# Mutational analysis of a nanobody against peptide methionine sulfoxide reductase

The target is a peptide methionine sulfoxide reductase from Rhodobacterales, or possibly a single domain of it. The binding site spans a helix and neighbouring strands and loops, where hydrophobic side chains lie among charged ones.

Target sequence: MGHFTGRAGGKRYGVVRQAFAGGRAEKLVAEELGGADYVSLNLYRLGSGARLKPCEMPEEKVMRFVLELVPE

Starting nanobody: EVQLVESGGGLVQAGGSLRLFCAASGFTLSTYGVAWLRQAPGKRREWVAMIYNDGQTSYADSVKDRFTISRDNAKNTVSLQMNSLKPEDTAIYFCAARSDLFRLNYPLLSHWGQGTQVTVSS

This is the structural model for those sequences.
């Protein structure tokens, strides 16, 4: 699974995505480069779309991050 | 060619209601998750609501039970019904559409609208 750098909210993150459950799910972890921010979520494939589940953090934070994330 | 356009914003008194619309052209919204976000002056943009392509919904705690997101695939639109409005709901409201995050072979970019202003007076 991929590792890439991305930007969200004016900050840079190292992002890691790992598939599990036969590719029906994925964990995404992002750590701010040169800072302390951290984002973690699971992605589940349902029909033609994905469902997001935050990992022990506010849903609002995770949703904003995912919608704003742009890979470099 | 590909656009999201928000509409329905305006000035409303506290306790009032307003309905926002997000219309897509150049692509079909039915295969996208669609979210509403808002940004008040001097504040960070915050997520408000999400409707998935299967119709399931999720809401920020601050708007739960007051706002309802819904989808009209025949009109290629998503709407946000906002009830019991408070001055703190004053913001520019944006809709965003994001496709499947599992498609690593394609850029996974959100499509964003330009925003519509909602002002709630006390």
């Amino acid at each position: 699974m991929g590792h890439f750098t991305g930007r969200a909210g004016g900050k840079r993150y190292g992002v890691v995505r790992q598939a599990f459950a036969g590719g029906r799910a994925e964990k995404l972890v992002a750590e701010e480069l040169g800072g302390a921010d951290y984002v973690s979520l699971n992605l589940y494939r349902l029909g033609s779309g994905a469902r997001l589940k935050p990992c022990e953090m506010p849903e609002e934070k995770v949703m904003r991050f995912v919608l704003e994330l742009v890979p470099e | 060619e590909v656009q999201l356009v928000e509409s329905g914003g305006g000035l409303v008194q506290a306790g009032g209601s307003l309905r926002l619309f997000c219309a897509a052209s150049g692509f079909t919204l039915s295969t996208y998750g669609v979210a509403w976000l808002r940004q008040a002056p001097g504040k960070r943009r915050e997520w408000v609501a999400m409707i998935y392509n299967d119709g399931q919904t999720s809401y920020a705690d601050s708007v739960k039970d007051r706002f309802t997101i819904s989808r009209d695939n025949a009109k290629n639109t998503v709407s946000l019904q906002m009830n019991s409005l408070k001055p703190e709901d004053t913001a520019i409201y944006f809709c965003a559409a994001r496709s499947d995050l599992f498609r690593l072979n394609y850029p996974l970019l959100s499509h964003w609208g330009q925003g519509t202003q909602v002002t709630v007076s006390s």

All structures and binding outcomes described here are computational predictions, not measurements. Residues are numbered sequentially along each chain rather than by an antibody scheme, and belong to the nanobody unless assigned to the target. Each step mutates the current lead, the best design so far, and is judged against it.

## Y52H+S58T

Y52H+S58T seems to diminish predicted affinity. In the starting CDR2, Tyr52 rests against target Ala50 and Arg51 and hydrogen-bonds to the backbone of target Leu52, while Ser58 bonds to target Glu59. The variant cannot be placed reliably on the target, and the effects of the two mutations cannot be separated.

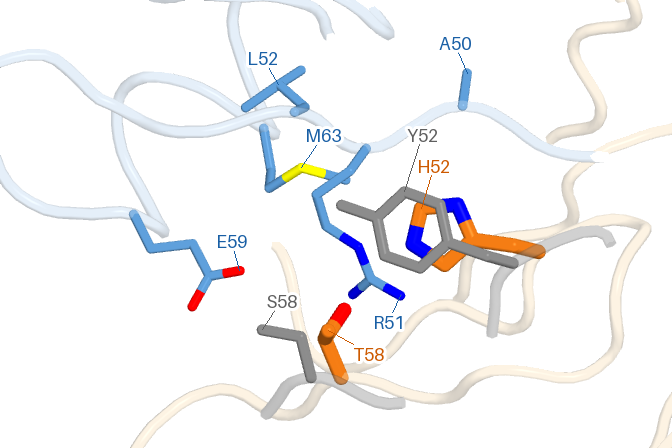
Y52H+S58T, with old side chains in gray, new ones in orange, and target Ala50, Arg51, Leu52, Glu59 and Met63 in blue. Dashes in these pictures mark polar contacts in a single prediction; the text goes by what most predictions agree on, which may be fewer bonds.

## L109V

For the L109V variant, modelled binding probably persists unchanged. Leu109 in CDR3 only grazes target Val70, so little appears to be sacrificed when the shorter valine makes no lasting contact. The starting design remains the current lead.

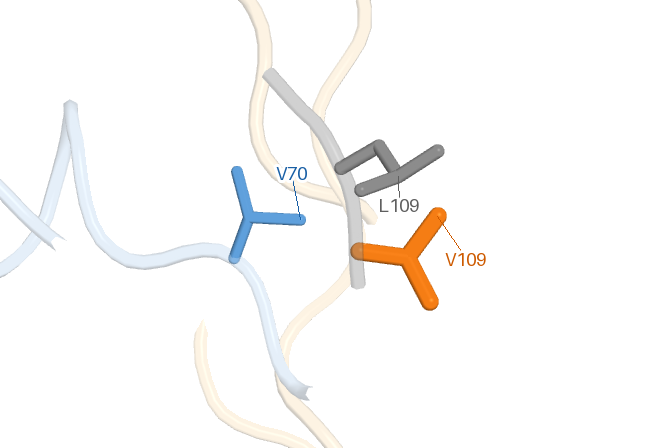
L109V beside target Val70.

## Y52D

Predicted affinity after Y52D stands far below that of the current lead. No reliable binding mode emerges. A short, charged aspartate presumably cannot replace the aromatic surface that Tyr52 offers target Ala50 and Arg51, even with that arginine's positive charge nearby.

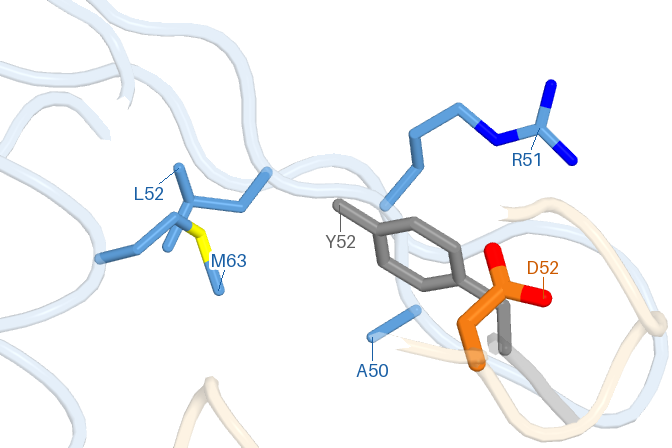
Y52D with target Ala50, Arg51, Leu52 and Met63.

## G33Y

G33Y seems to enhance predicted affinity. Gly33 in CDR1 has no stable contact, whereas tyrosine reaches the backbone of target Ala50 and forms a hydrogen bond, plausibly bridging a gap that glycine leaves open. Met50 also settles against target Leu67 and Gln56 bonds to target Arg51, although Ser110 loses its bond to the target backbone. G33Y is carried forward.

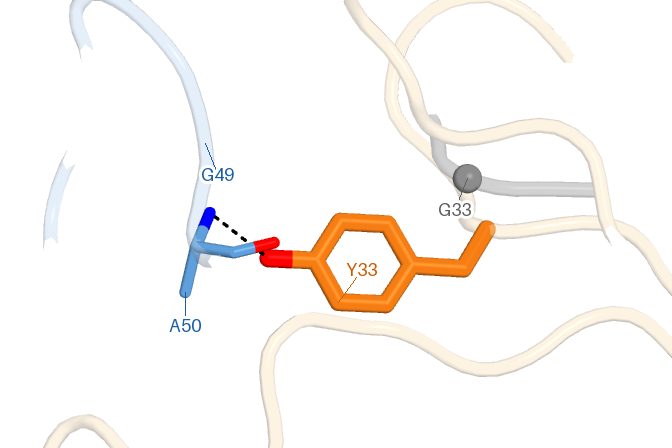
G33Y beside target Gly49 and Ala50.

## Y52Q+Y59Q

For the Y52Q+Y59Q variant, binding is expected to deteriorate sharply. Gln52 keeps the backbone bond to target Leu52 but no longer lies against target Ala50 and Arg51, and Gln59 gives up a marginal contact with target Glu59. Framework Arg45 also loses its salt bridge to target Glu68. Removal of the ring at position 52 is a plausible cause, though Y59Q may contribute.

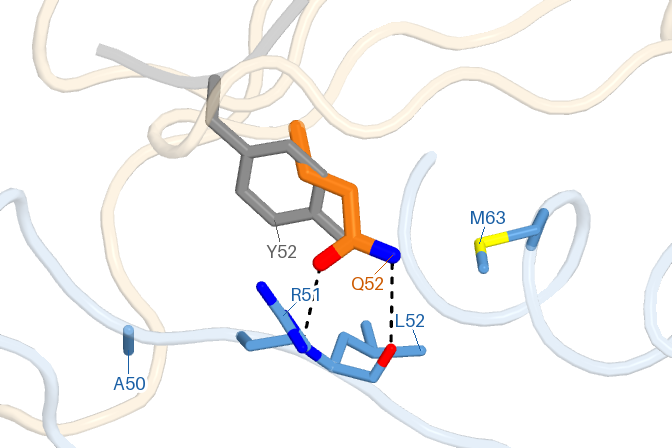
Y52Q with target Ala50, Arg51, Leu52 and Met63.

## R98E+F102V

Computed affinity after R98E+F102V falls below that of the current lead. In CDR3, Arg98 donates hydrogen bonds to the backbone of target Val66 and Leu69, which a glutamate side chain cannot do. Phe102 covers target Leu28, Leu41 and Leu43, while valine meets target Leu43 and Arg45. The nanobody also shifts position, and neither mutation can be blamed alone.

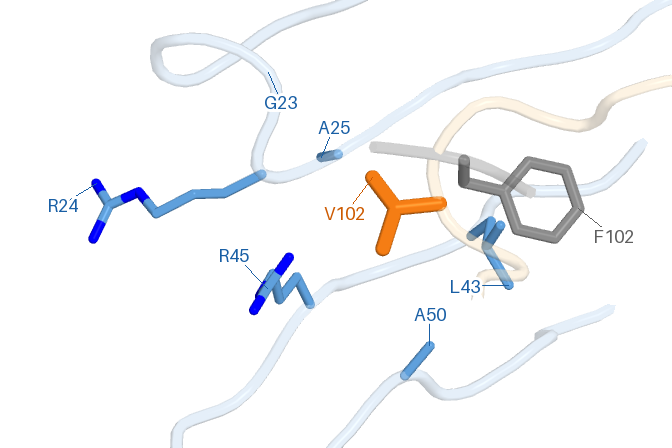
F102V near target Leu43, Arg45 and Ala50, with the old binder laid onto the new pose.

## Q56Y+L109V

Q56Y+L109V is predicted to enhance affinity. Tyr56 in CDR2 loses the glutamine's hydrogen bond to target Arg51 but still lies against it, and aromatic rings generally pair well with arginine. Position 109 stays off the target, while Asn105 gains contacts with target Phe4 and Arg17. Since L109V alone is neutral in the starting design, Q56Y is the likelier contributor. Both are carried forward.

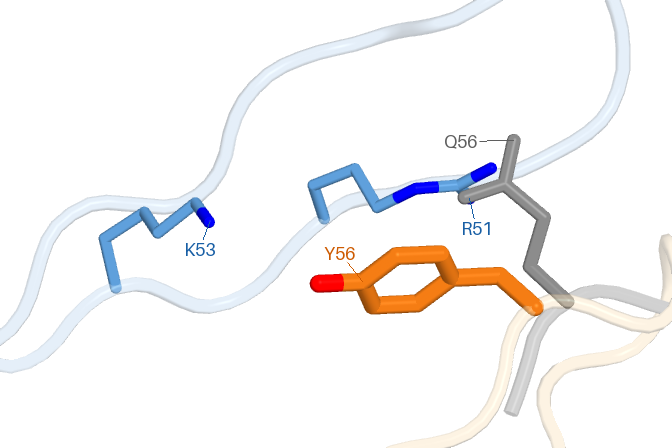
Q56Y beside target Arg51 and Lys53.

## Y52F

For the Y52F variant, modelled binding probably deteriorates. Tyr52 contacts target Ala50, Arg51 and Met63, whereas phenylalanine moves to target Leu52, and Tyr33 loses its hydrogen bond. A ring alone therefore appears insufficient: the hydroxyl may help to hold it in place.

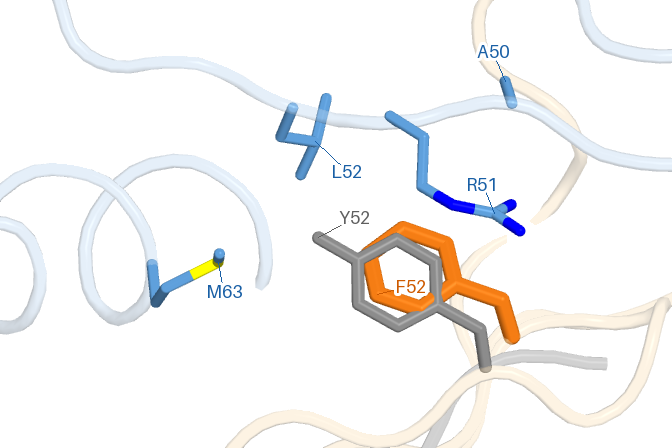
Y52F with target Ala50, Arg51, Leu52 and Met63.

## N105V+P107H

Predicted affinity after N105V+P107H stands below that of the current lead. In CDR3, Val105 preserves the contact with target Phe4 but lacks the amide that bonds to target Arg17. His107 loses the proline's glancing contact with target Pro71. Either the lost polarity or a less constrained loop could be responsible.

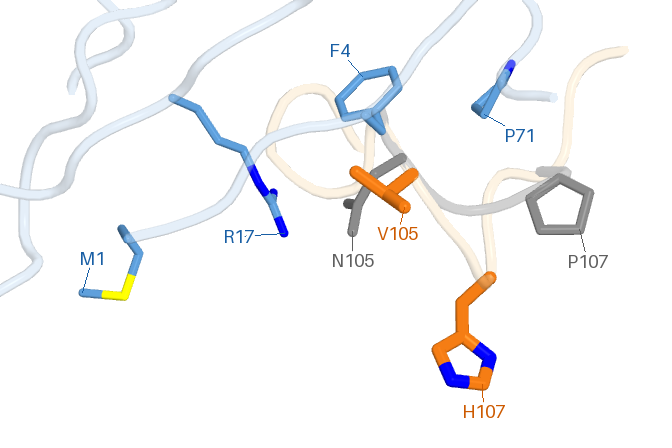
N105V+P107H with target Phe4, Arg17 and Pro71.

## D54Q+N105D

D54Q+N105D seems to diminish computed affinity. Asp54 in CDR2 forms a salt bridge with target Arg51, which neutral glutamine exchanges for contact with target Gly49. The binding orientation shifts, and Asp105 holds neither target Phe4 nor Arg17. This step alone cannot apportion the loss.

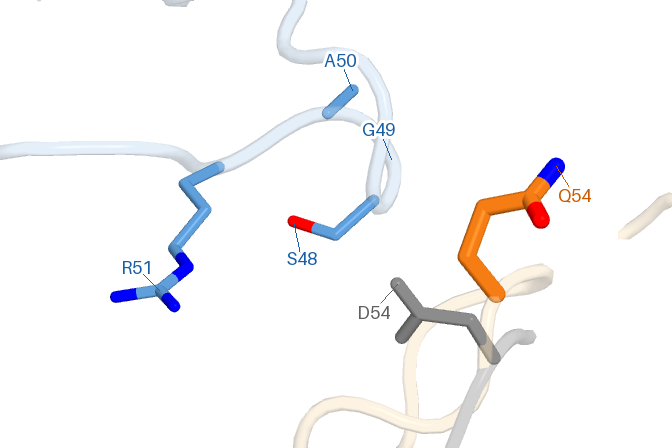
D54Q with target Ser48, Gly49, Ala50 and Arg51.

## L101V

For the L101V variant, binding is expected to weaken. Leu101 in CDR3 leans on target Ala50, while Val101 instead makes a main-chain hydrogen bond to target Arg17. Neighbouring Phe102 parts from target Tyr44 and Arg45, suggesting that the longer leucine helps to seat this stretch of loop.

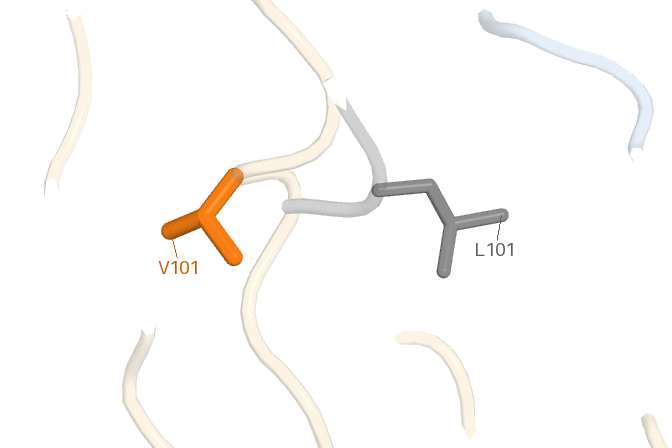
L101V, with the old binder laid onto the new pose and no target residue close enough to draw.

## N105G

Modelled affinity after N105G lies below that of the current lead. Glycine forfeits both the contact with target Phe4 and the hydrogen bond to target Arg17. Its flexibility may also loosen CDR3, where Phe102 loses touch with target Glu26.

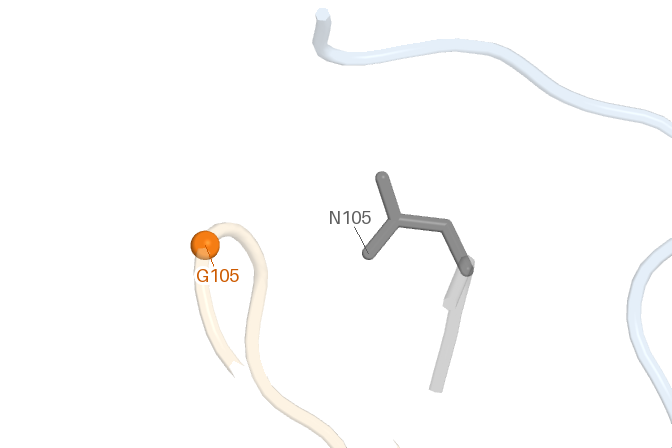
N105G, with the old binder laid onto the new pose and no target residue within drawing range.

## Y33R+Y52W

Y33R+Y52W is predicted to diminish affinity greatly. Both tyrosines engage the target around Ala50, and without them no dependable complex is obtained. Tryptophan may be too bulky, or arginine unwelcome near target Arg51, but there are no contacts to test either idea.

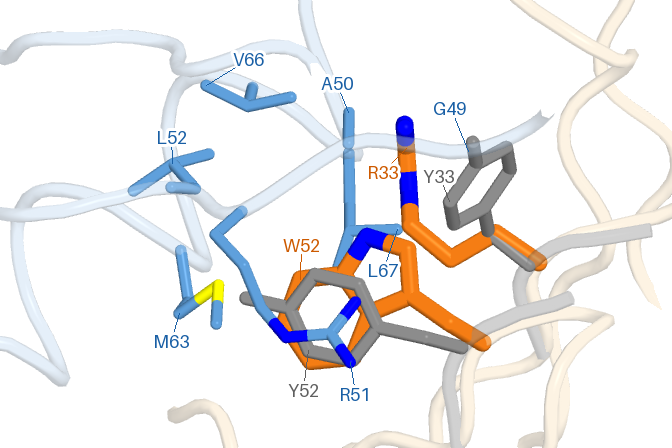
Y33R+Y52W laid onto the earlier design's pose, near target Ala50, Arg51, Met63 and Leu67.

## S58I

For the S58I variant, predicted binding probably deteriorates. Ser58 only brushes target Glu59 and Met63 on the helix, and isoleucine makes fuller contact with the methionine. That gain does not explain the decline, although a bulky nonpolar group may sit poorly beside the glutamate.

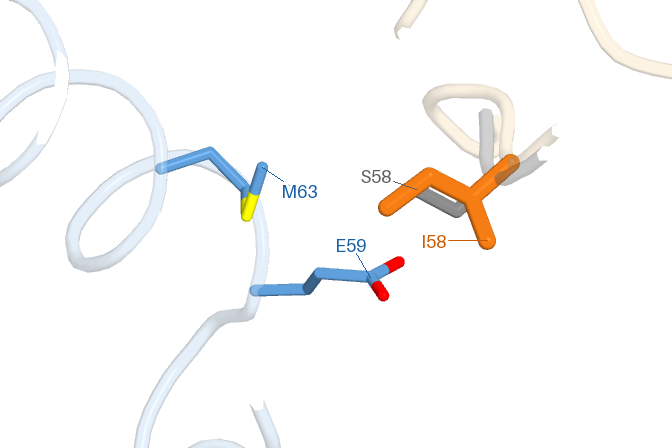
S58I beside target Glu59 and Met63.

## S58D

Computed affinity after S58D stands about level with that of the current lead. Aspartate brings a negative charge close to target Glu59 at no evident cost, perhaps because a small polar side chain can stay solvated here. The mutation is not retained.

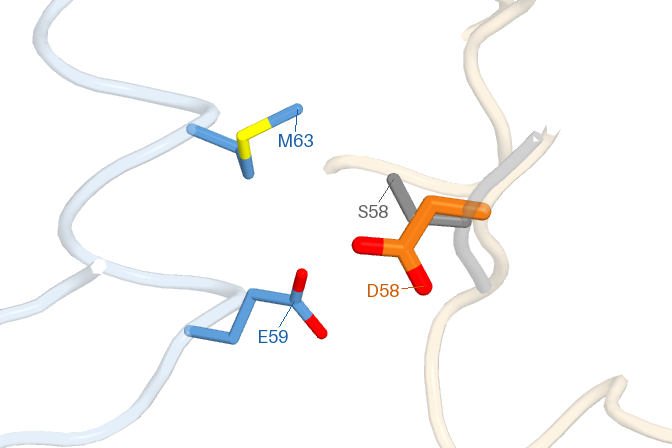
S58D beside target Glu59 and Met63.

## F102L

F102L seems to diminish predicted affinity. Phe102 spreads across target Glu26, Leu43, Tyr44, Arg45 and Ala50. Leucine keeps the main-chain bond to target Arg17, but its side chain reaches only target Leu41 and Leu43. The target's strands appear to favor a broad, flat ring over a smaller aliphatic group.

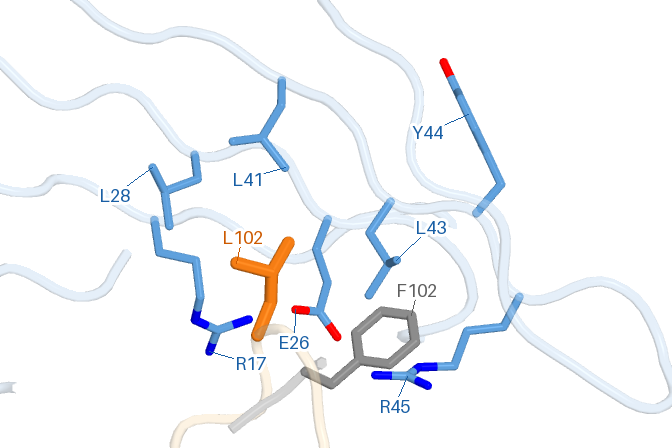
F102L with target Arg17, Glu26, Leu41, Leu43, Tyr44 and Arg45.

## L108E

For the L108E variant, modelled binding probably improves. Neither residue at this CDR3 position contacts the target persistently, so the effect appears indirect. Pro107 now rests on target Pro71 and framework Trp112 on target Leu67, possibly because a glutamate that prefers solvent helps the loop to settle. L108E is carried forward.

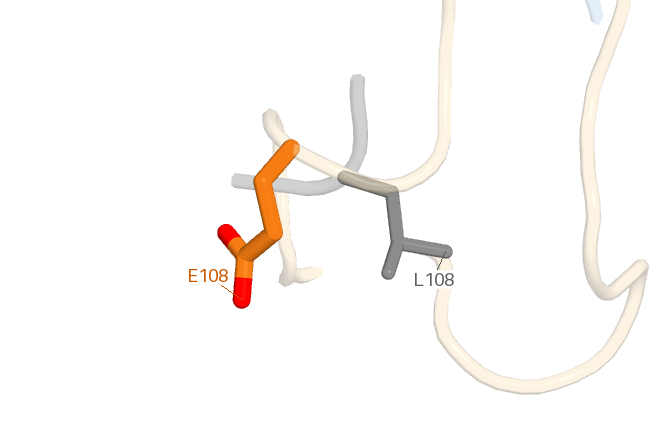
L108E, with no target residue close enough to draw.

## N105D

Predicted affinity after N105D is roughly level with that of the current lead. Aspartate keeps the asparagine's contact with target Phe4 and adds a salt bridge to target Arg17, whose benefit may be offset by the cost of desolvating the charges. This tolerance points to D54Q as the likelier liability in D54Q+N105D, although the background differs. Asn105 is kept.

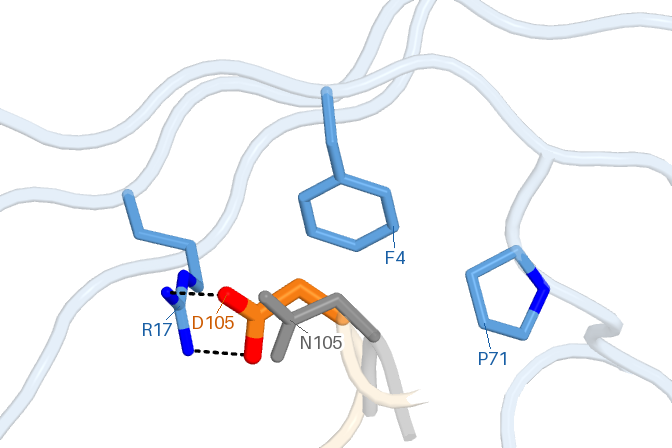
N105D with target Phe4, Arg17 and Pro71.

## A35Q+N53T

A35Q+N53T seems to diminish computed affinity severely. Ala35 in CDR1 fits against target Leu67, which glutamine scarcely contacts, while Thr53 in CDR2 preserves the asparagine's bond to the backbone of target Ser48. Framework Arg45, Glu46 and Trp47 lose contacts with target Glu68, Glu60 and Leu67, respectively. Crowding of the helix by Gln35 would fit this pattern, but neither mutation is tested alone.

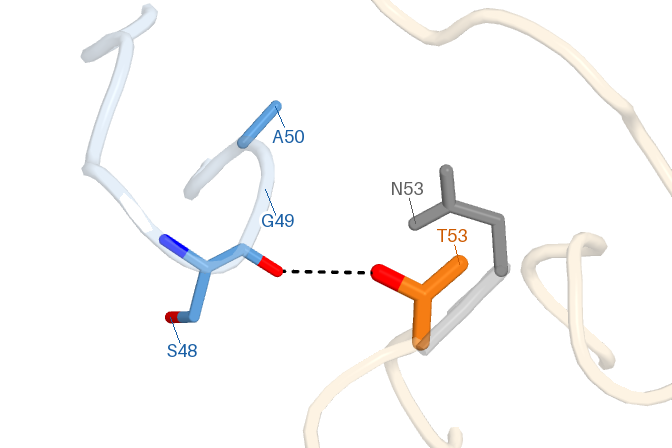
N53T with target Ser48, Gly49 and Ala50.

## The final design and what the target favors

The best design overall is G33Y+Q56Y+L108E+L109V, which is predicted to bind far better than the starting nanobody.

Final sequence: EVQLVESGGGLVQAGGSLRLFCAASGFTLSTYYVAWLRQAPGKRREWVAMIYNDGYTSYADSVKDRFTISRDNAKNTVSLQMNSLKPEDTAIYFCAARSDLFRLNYPEVSHWGQGTQVTVSS

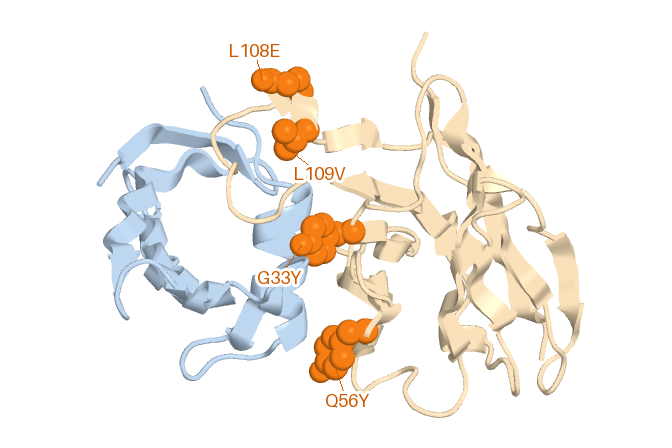
The final complex, with the target in pale blue, the nanobody in pale orange and side chains that differ from the start as orange spheres.

Around target Ala50 and Arg51, the predictions favor tyrosines at nanobody positions 33, 52 and probably 56, with Asp54 supplying a complementary charge. Every variant that replaces Tyr52 fares worse, even with phenylalanine. Against the target's strands, they favor a full-length leucine at position 101, an aromatic ring at 102, and asparagine or aspartate at 105. Glutamate is preferred to leucine at 108, despite making no direct contact.

The target's helix is held mainly by framework Leu37, Arg45, Trp47 and Trp112, together with the small Ala35. This rests largely on modelled contacts, as none of these positions is varied alone. The predictions argue against trimming the CDR3 side chains at 101, 102 and 105, placing a bulky hydrophobic residue at 58 and, more tentatively, enlarging Ala35 or neutralizing Asp54.